# Editing an antibody against an archaeal DUF504 domain-containing protein

Target, a DUF504 domain-containing protein from Archaea: MKNPKTARDTLLKIFWVMGSLSDVIIEILHRGAPGDVKRIRGEDIRRVGKHWLETYSSSDIPYHRVLRIYYKGKLVFSRLKDDIVVDINELLRKDSEDP

Starting antibody Fv, numbered sequentially along each chain: VH: EVQLVESGGGLVQPGGSLRLSCAASGFDFIISYMNWVRQAPGKGLEWVGEISPELDGGTTHYAESVKGRFTISRDDSKNSLYLQMNSLKTEDTAVYYCARPGDGITYIGGQIVYTPPWGQGTTVTVSS VL: DIVMTQTPLSLSVTPGQPASISCKSSQSLLDSDGRIYLNWVLQKPGQSPQRLIYEASKRDSGVPDRFSGSGSGTDFTLKISRVEAEDVGVYYCMQILKGFTFGQGTKLEIK

A model of the two together, with the target as the first chain:
Amino acid sequence: MKNPKTARDTLLKIFWVMGSLSDVIIEILHRGAPGDVKRIRGEDIRRVGKHWLETYSSSDIPYHRVLRIYYKGKLVFSRLKDDIVVDINELLRKDSEDP
Amino acid sequence: EVQLVESGGGLVQPGGSLRLSCAASGFDFIISYMNWVRQAPGKGLEWVGEISPELDGGTTHYAESVKGRFTISRDDSKNSLYLQMNSLKTEDTAVYYCARPGDGITYIGGQIVYTPPWGQGTTVTVSS
Amino acid sequence: DIVMTQTPLSLSVTPGQPASISCKSSQSLLDSDGRIYLNWVLQKPGQSPQRLIYEASKRDSGVPDRFSGSGSGTDFTLKISRVEAEDVGVYYCMQILKGFTFGQGTKLEIK
């Protein structure tokens, strides 16, 4: 798979290669927040579960509410058709090969 | 530029029907929780109902005063919100506005950018 | 349902004097995300409503600094330090946490 097609697979790929989600920002659908979107740092994710993300600070997040995932500031997953998404596999290859 | 433009208002007799439209531009309509709010002449603002994004189920909720008579729908391909009003009563006479909960704030390039929250409204008059 | 109770319903103020409007919600408007889902909206005569304050205390762009909002949880206040003629209209507090709910409105007039 050149690029994971789901939010869950994207997060699992990052975790598997890097050992953490500390460089990840997730935008989720959140009614009433600015633009109806809330940003979640990867450090707040306790577990990438089968049906939802588990967080330290709040309720579990169903994957259908995950709009965008950023890795080191680059957009690597989006549900929005007009977004330009960077290939996560290329970014992770560079980072895993760093001397 | 962010805009919300309401249309479709007019004069209608009690028991009649009318369909309002709200054309949206300049923001991510497809992820927005869209609302109808109304104001009767000389009265305060009153919430009518909300429709969630299709991603969040496209569910609708209504004020008790309009349940069973009004239907909210959306067409994301046209960035448009609709209010179908049936069995109209004289107390439904009002200016109708569309709005969103997070209105006035959006993200562009990682910065919060301020957007206008309210349109001009469209007037519905229910009278014999 | 979240009920918003606004006082006073009418306020007549001499130009240059302060004004204060109180708003109480039946449930806390502080969400787990740390945000307060309370807005203040002004409707000037013959105009559409416009937002003045969001998140209880944050002024919208272009709102003069004589307007200030405060409060947390269930008790909120909008203050105008020196009322000017252009401030006349109806002020509403508005919760956006669950649906929309408006206070009854406070009509501000100049003596």
């Amino acid at each position: 798979m050149k690029n994971p097609k789901t939010a869950r697979d994207t997060l699992l790929k990052i975790f598997w290669v890097m050992g953490s989600l500390s460089d990840v920002i997730i935008e989720i659908l959140h009614r009433g927040a600015p633009g109806d979107v809330k940003r979640i740092r990867g450090e707040d994710i306790r577990r990438v579960g089968k049906h939802w993300l588990e967080t330290y600070s709040s309720s579990d997040i169903p994957y259908h509410r995950v709009l965008r995932i950023y890795y080191k500031g680059k957009l690597v997953f989006s549900r929005l058709k007009d977004d330009i998404v960077v290939d996560i596999n290329e970014l992770l290859r560079k980072d895993s090969e760093d001397p | 530029e962010v805009q919300l433009v309401e249309s479709g208002g007019g004069l209608v007799q009690p028991g009649g029907s009318l369909r309002l439209s709200c054309a949206a531009s300049g923001f991510d309509f497809i992820i927005s929780y869209m609302n109808w709010v109304r104001q009767a002449p000389g009265k305060g603002l009153e919430w009518v109902g909300e429709i969630s994004p299709e991603l969040d189920g496209g569910t609708t909720h209504y004020a008790e005063s309009v349940k069973g008579r009004f239907t909210i729908s959306r067409d994301d391909s046209k960035n448009s919100l609709y209010l179908q009003m049936n069995s109209l009563k004289t107390e439904d006479t009002a200016v109708y506005y569309c709005a969103r909960p997070g209105d006035g704030i959006t993200y562009i390039g990682g910065q919060i950018v301020y957007t206008p929250p309210w349109g001009q409204g469209t007037t519905v008059t229910v009278s014999s | 349902d979240i009920v918003m109770t606004q006082t006073p319903l009418s306020l007549s103020v001499t130009p240059g004097q302060p004004a204060s409007i109180s708003c109480k919600s039946s449930q806390s408007l502080l969400d787990s995300d740390g945000r307060i889902y309370l807005n203040w909206v002004l409707q000037k005569p013959g105009q559409s409503p416009q937002r003045l304050i969001y998140e209880a205390s944050k002024r919208d762009s272009g709102v003069p600094d004589r307007f200030s909002g405060s409060g947390s949880g269930t008790d909120f206040t909008l203050k105008i330090s020196r009322v000017e003629a252009e401030d006349v209209g109806v002020y509403y507090c508005m919760q956006i946490l669950k649906g929309f709910t408006f206070g009854q409105g406070t009509k501000l007039e100049i003596k």

All structures, and all verdicts on whether an edit helped, hurt or maintained binding, were computed rather than measured.

## The contacts around target R31 and its neighbours

Step 1, VL K98N, was predicted to leave binding about the same. Lysine and asparagine at this CDR-L3 position both merely grazed target R31, suggesting that the side chain mattered little. Elsewhere, VH gained polar contacts with target R68 and G35, while VL lost packing against target K38 and P34. The starting design remained the incumbent, the best design so far and the basis for the next edit.

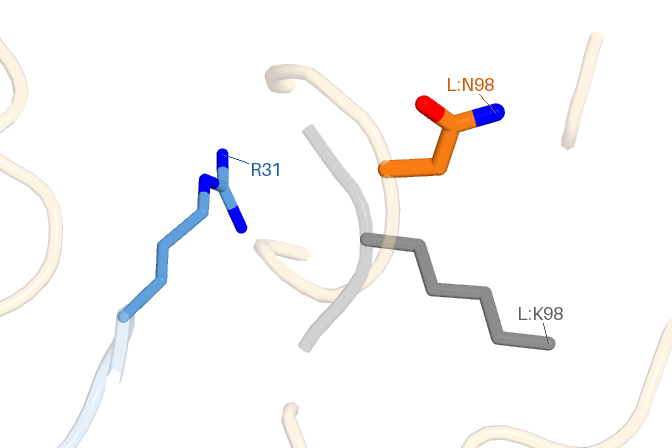
VL K98N beside target R31, with the old side chain gray, the new one orange and the target blue. Each close-up shows one of several predicted models, with close polar atoms joined by dashes; the description keeps to bonds found in a majority of the models.

Step 2, VH E50D + VL D33Q, was predicted to weaken binding and was dropped. In the incumbent, VH E50 in CDR-H2 formed a salt bridge with target R31, while VL D33 in CDR-L1 hydrogen-bonded to target H30 and touched target K38. The shorter aspartate may have reached the arginine poorly, and glutamine removed a charge near a lysine. The variant could not be placed reliably, so both explanations remained tentative.

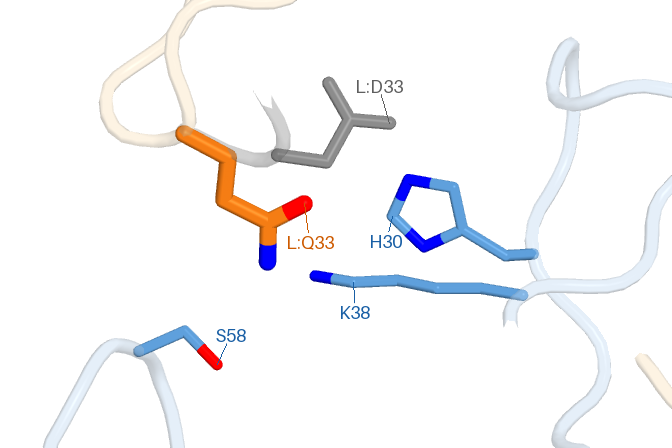
VL D33Q near target H30, K38 and S58, with the variant laid onto the incumbent's pose.

Step 3 combined VH L55D + VH Y107M, which were predicted to weaken binding sharply and were discarded. VH L55 in CDR-H2 had rested against target H64 and R79, whereas VH Y107 in CDR-H3 only brushed target R39. Losing leucine's nonpolar packing was a plausible cause, but no dependable model of the complex emerged to support it.

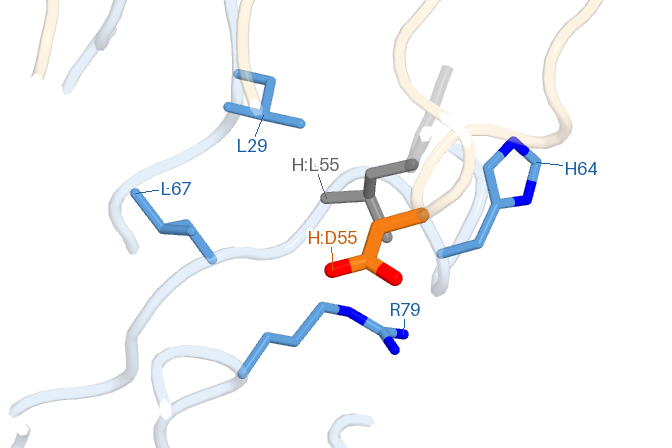
VH L55D with target L29, H64, L67 and R79.

In step 4, VH G102S + VH Y107A left predicted binding essentially unchanged, and the incumbent stayed. Where glycine had skimmed the target loop, VH S102 in CDR-H3 lay against target G32, P34, G35 and D36 and hydrogen-bonded to the G35 backbone. VH A107 lost the tyrosine's faint contact with target R39. Either both effects were small or they cancelled.

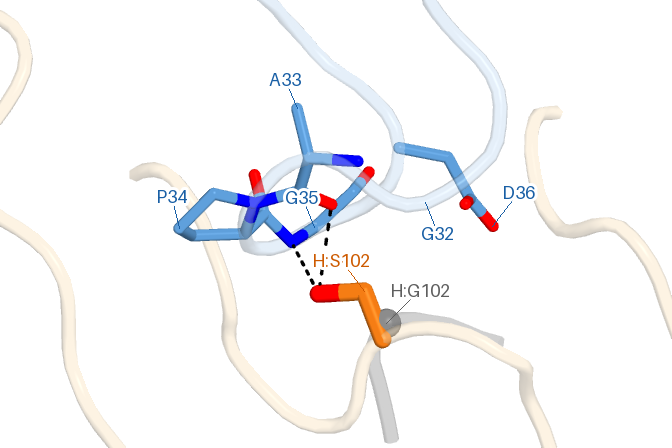
VH G102S beside the target loop from G32 to D36.

Step 5, VH Y33H + VL F100L, was predicted to weaken binding greatly and was rejected. VH Y33 in CDR-H1 had packed against target R31 and D36, with a backbone hydrogen bond to the latter, while VL F100 in CDR-L3 scarcely reached target R31. Shrinking both aromatic side chains may have loosened the arginine's surroundings, although the variant's placement was uncertain.

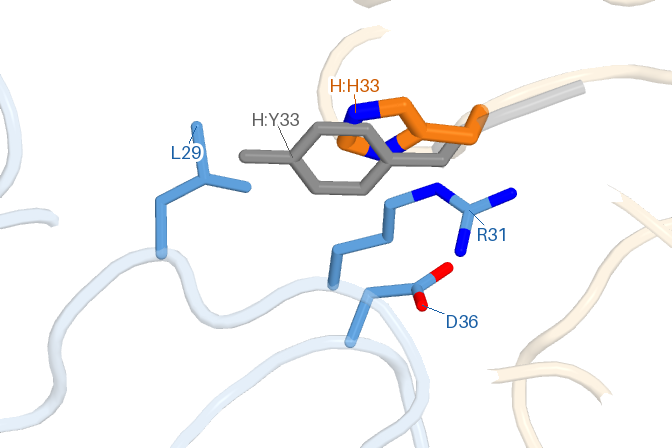
VH Y33H with target L29, R31 and D36.

## The heavy-chain loops facing target P34, D36 and H64

Step 6, VH D103S, was predicted to strengthen binding and gave a new incumbent. The CDR-H3 aspartate had made no lasting target contact, and serine only just reached target P34. So faint a contact did not explain the gain. Perhaps a small neutral residue suited the loop better than a negative one, given the acidic target D36 in the region.

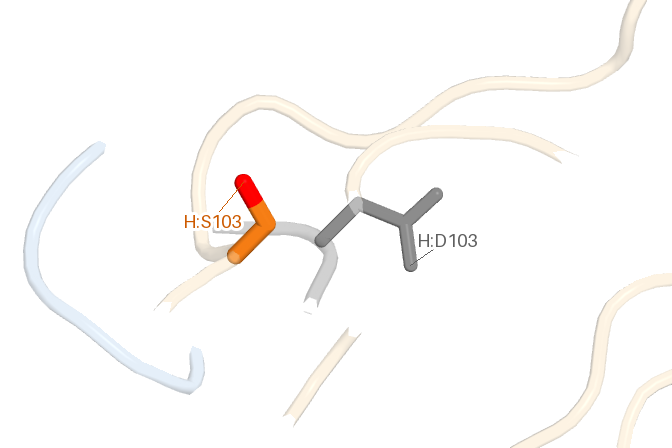
VH D103S, with no target residue close enough to be drawn.

Step 7 introduced VH G57F + VH P116A, a pair predicted to strengthen binding, and both were carried forward. VH F57 in CDR-H2 packed against target H64, a helix residue that glycine had not engaged. VH position 116 made no steady target contact before or after. Meanwhile, VH S103 gained a backbone-to-backbone hydrogen bond with target G35, and VH Y114 met target P34. The new ring contact, an adjustment of CDR-H3, or both could have been responsible.

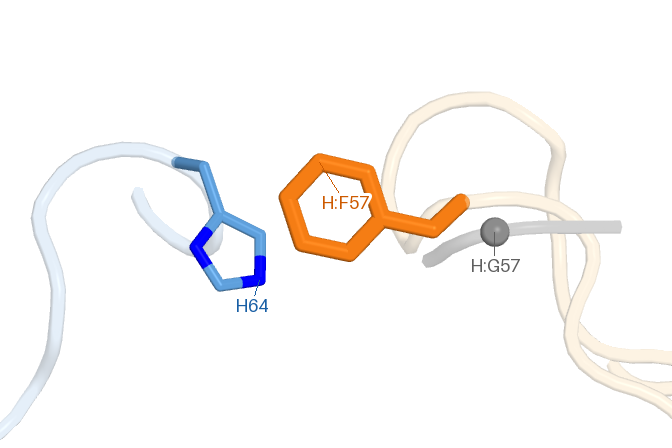
VH G57F beside target H64.

Step 8, VH Y33E + VL D33S, was predicted to weaken binding severely and was not kept. Glutamate replaced the ring that had lain against target R31 and D36, possibly bringing like charges together at D36. Serine shortened a side chain that had engaged target H30 and K38. Without a trustworthy placement of the variant, these remained inferences from the incumbent.

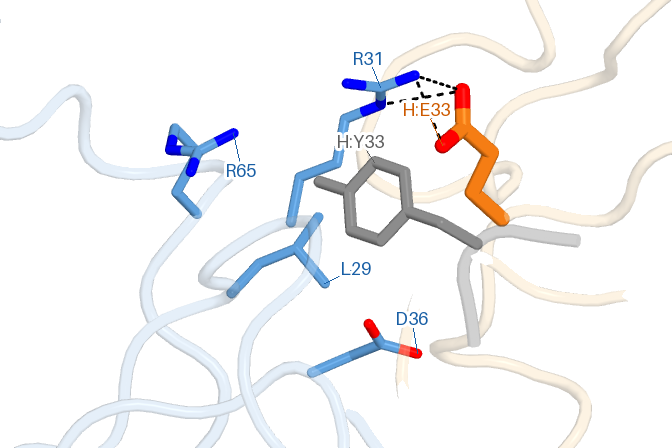
VH Y33E with target L29, R31, D36 and R65.

In step 9, VH F57G + VH I105Y were predicted to weaken binding, so the incumbent stood. Restoring glycine removed the packing against target H64, and neighbouring VH D56 lost its hydrogen bond to that histidine. In CDR-H3, VH I105 had fitted against target P34 and G35, which the larger tyrosine hardly touched. A new contact between VH L55 and target L67 apparently did not compensate.

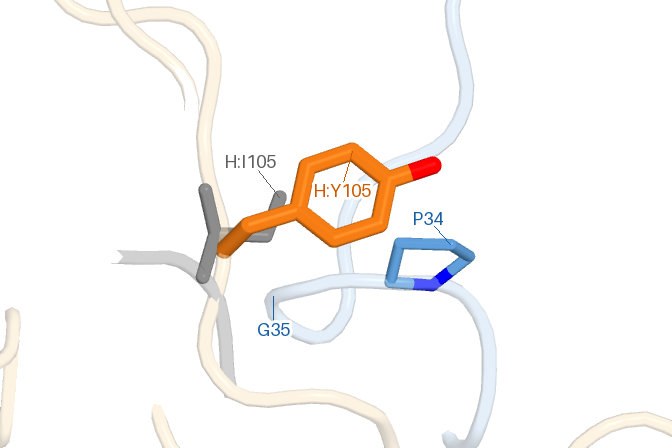
VH I105Y beside target P34 and G35.

## The target loop from H30 to D36 and its flanks

Step 10, VH E50V + VH R100N, was predicted to weaken binding by a wide margin and was discarded. Valine abolished the salt bridge to target R31, and asparagine reduced a CDR-H3 salt bridge with target D36 to a hydrogen bond. Hydrogen bonds to target G35 and H30 also disappeared. The result suggested that this loop favored complementary charges, without showing which salt bridge mattered more.

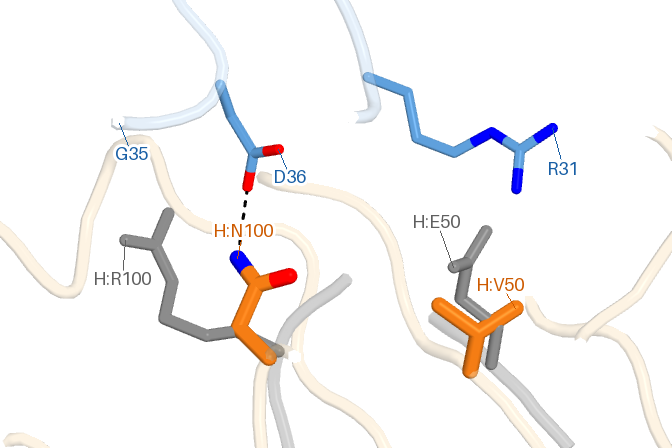
VH E50V + VH R100N with target R31, G35 and D36.

Step 11, VH P101A + VH G104V, was predicted to strengthen binding, and the variant became the incumbent. Alanine retained proline's contact with target R31 but not with target G32, and VH position 104 still had no steady partner. However, VH R100 now packed against target G35 and hydrogen-bonded to its backbone. Proline and glycine strongly influence backbone shape, so replacing either may have let CDR-H3 settle differently.

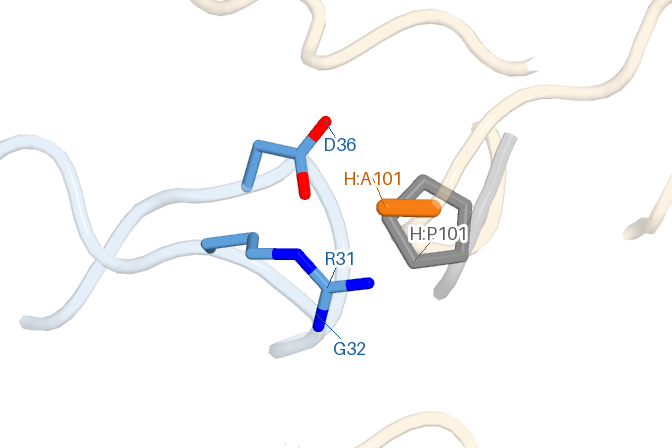
VH P101A with target R31, G32 and D36.

Step 12 paired VH F57R + VL Y37H, which were predicted to weaken binding and were set aside. Arginine still lay against target H64, but brought a positive charge. In CDR-L1, tyrosine had covered target G32 and A33, whereas histidine reached only G32, and VL I96 lost its own contact with that glycine. A new salt bridge from VL D33 to target K38 and a contact from VL R35 to target A33 were evidently not enough.

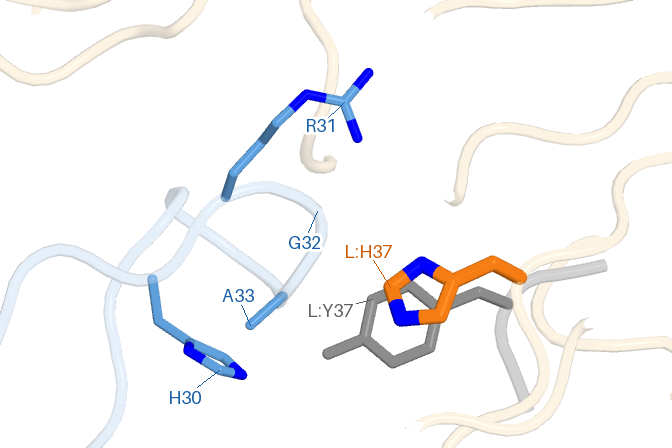
VL Y37H with target H30, R31, G32 and A33.

With VH S103Y + VL S32Q, step 13 was predicted to weaken binding, leaving the incumbent in place. Tyrosine preserved the backbone hydrogen bond to target G35, and glutamine gave a previously unengaged CDR-L1 position a hydrogen bond to target S59. These contacts did not account for the loss, though tyrosine's bulk may have strained CDR-H3.

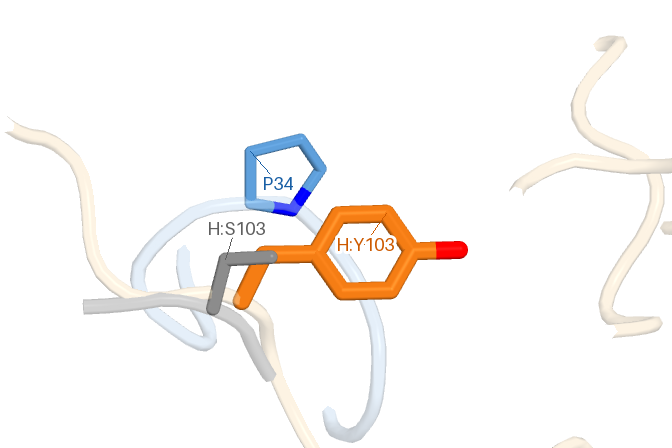
VH S103Y near target P34.

Step 14, VH F57L, was predicted to preserve binding, and the incumbent kept its phenylalanine. Leucine also packed against target H64, implying that a sizeable nonpolar side chain sufficed here without an aromatic ring.

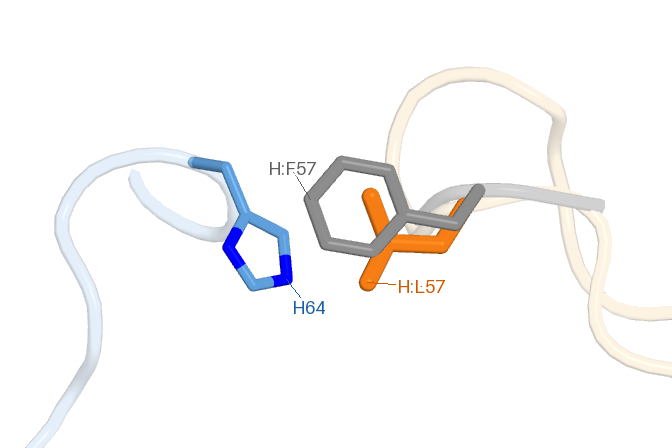
VH F57L beside target H64.

Step 15, VH A101L + VL D33S, was predicted to weaken binding sharply and was rejected. Leucine touched target G32 as well as R31, but serine lost the hydrogen bond to target H30 and only skimmed target K38 and S58. VL packing against target P34 and G32 was reduced, and the backbone hydrogen bond between VH L55 and target R79 vanished. Crowding by leucine, loss of the aspartate, or both may have unsettled the interface.

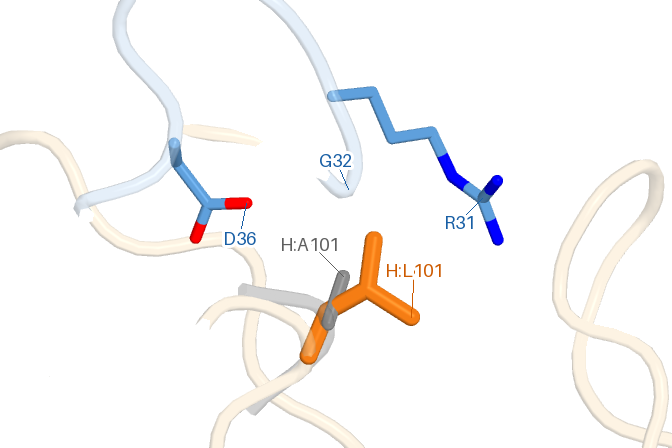
VH A101L with target R31, G32 and D36.

## The interface as a whole

The best design came from step 11 and carried VH G57F + VH P101A + VH D103S + VH G104V + VH P116A. It was predicted to bind far more strongly than the start, with a confidently modelled interface.

Final design: VH: EVQLVESGGGLVQPGGSLRLSCAASGFDFIISYMNWVRQAPGKGLEWVGEISPELDFGTTHYAESVKGRFTISRDDSKNSLYLQMNSLKTEDTAVYYCARAGSVITYIGGQIVYTAPWGQGTTVTVSS VL: DIVMTQTPLSLSVTPGQPASISCKSSQSLLDSDGRIYLNWVLQKPGQSPQRLIYEASKRDSGVPDRFSGSGSGTDFTLKISRVEAEDVGVYYCMQILKGFTFGQGTKLEIK

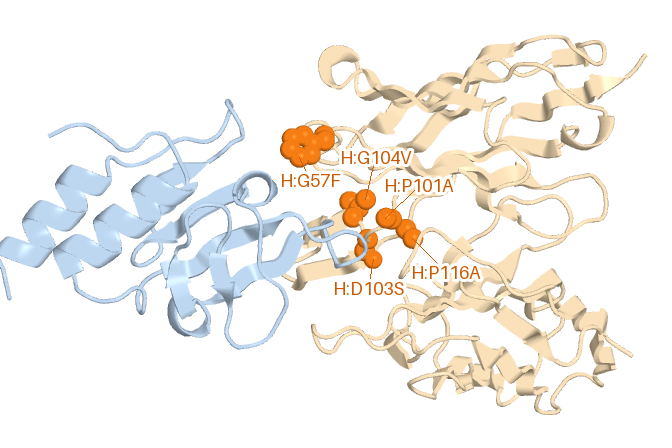
The final complex, with the target pale blue, the binder pale orange and the side chains that differ from the start as orange spheres.

The predictions favored a binder that surrounded the target loop from H30 to D36. That meant glutamate at VH 50 for target R31, arginine at VH 100 for target D36, aspartate at VL 33 for target H30, and tyrosines at VH 33 and VL 37 for packing. These preferences were inferred from paired edits. VL I96, L97 and G99 added backbone hydrogen bonds to target R31.

In CDR-H3, the predictions favored small residues at VH 101 and 103, with isoleucine at VH 105 against target P34 and G35. Beyond that loop, phenylalanine or leucine at VH 57 suited target H64, while nonpolar VH I30, I31 and L55 together covered target L29, L67, R79 and L80. The changes to avoid, by the same predictions, were disrupting the salt bridges, replacing those tyrosines or VL D33, putting an acid at VH 55, and adding bulk at VH 101, 103 or 105.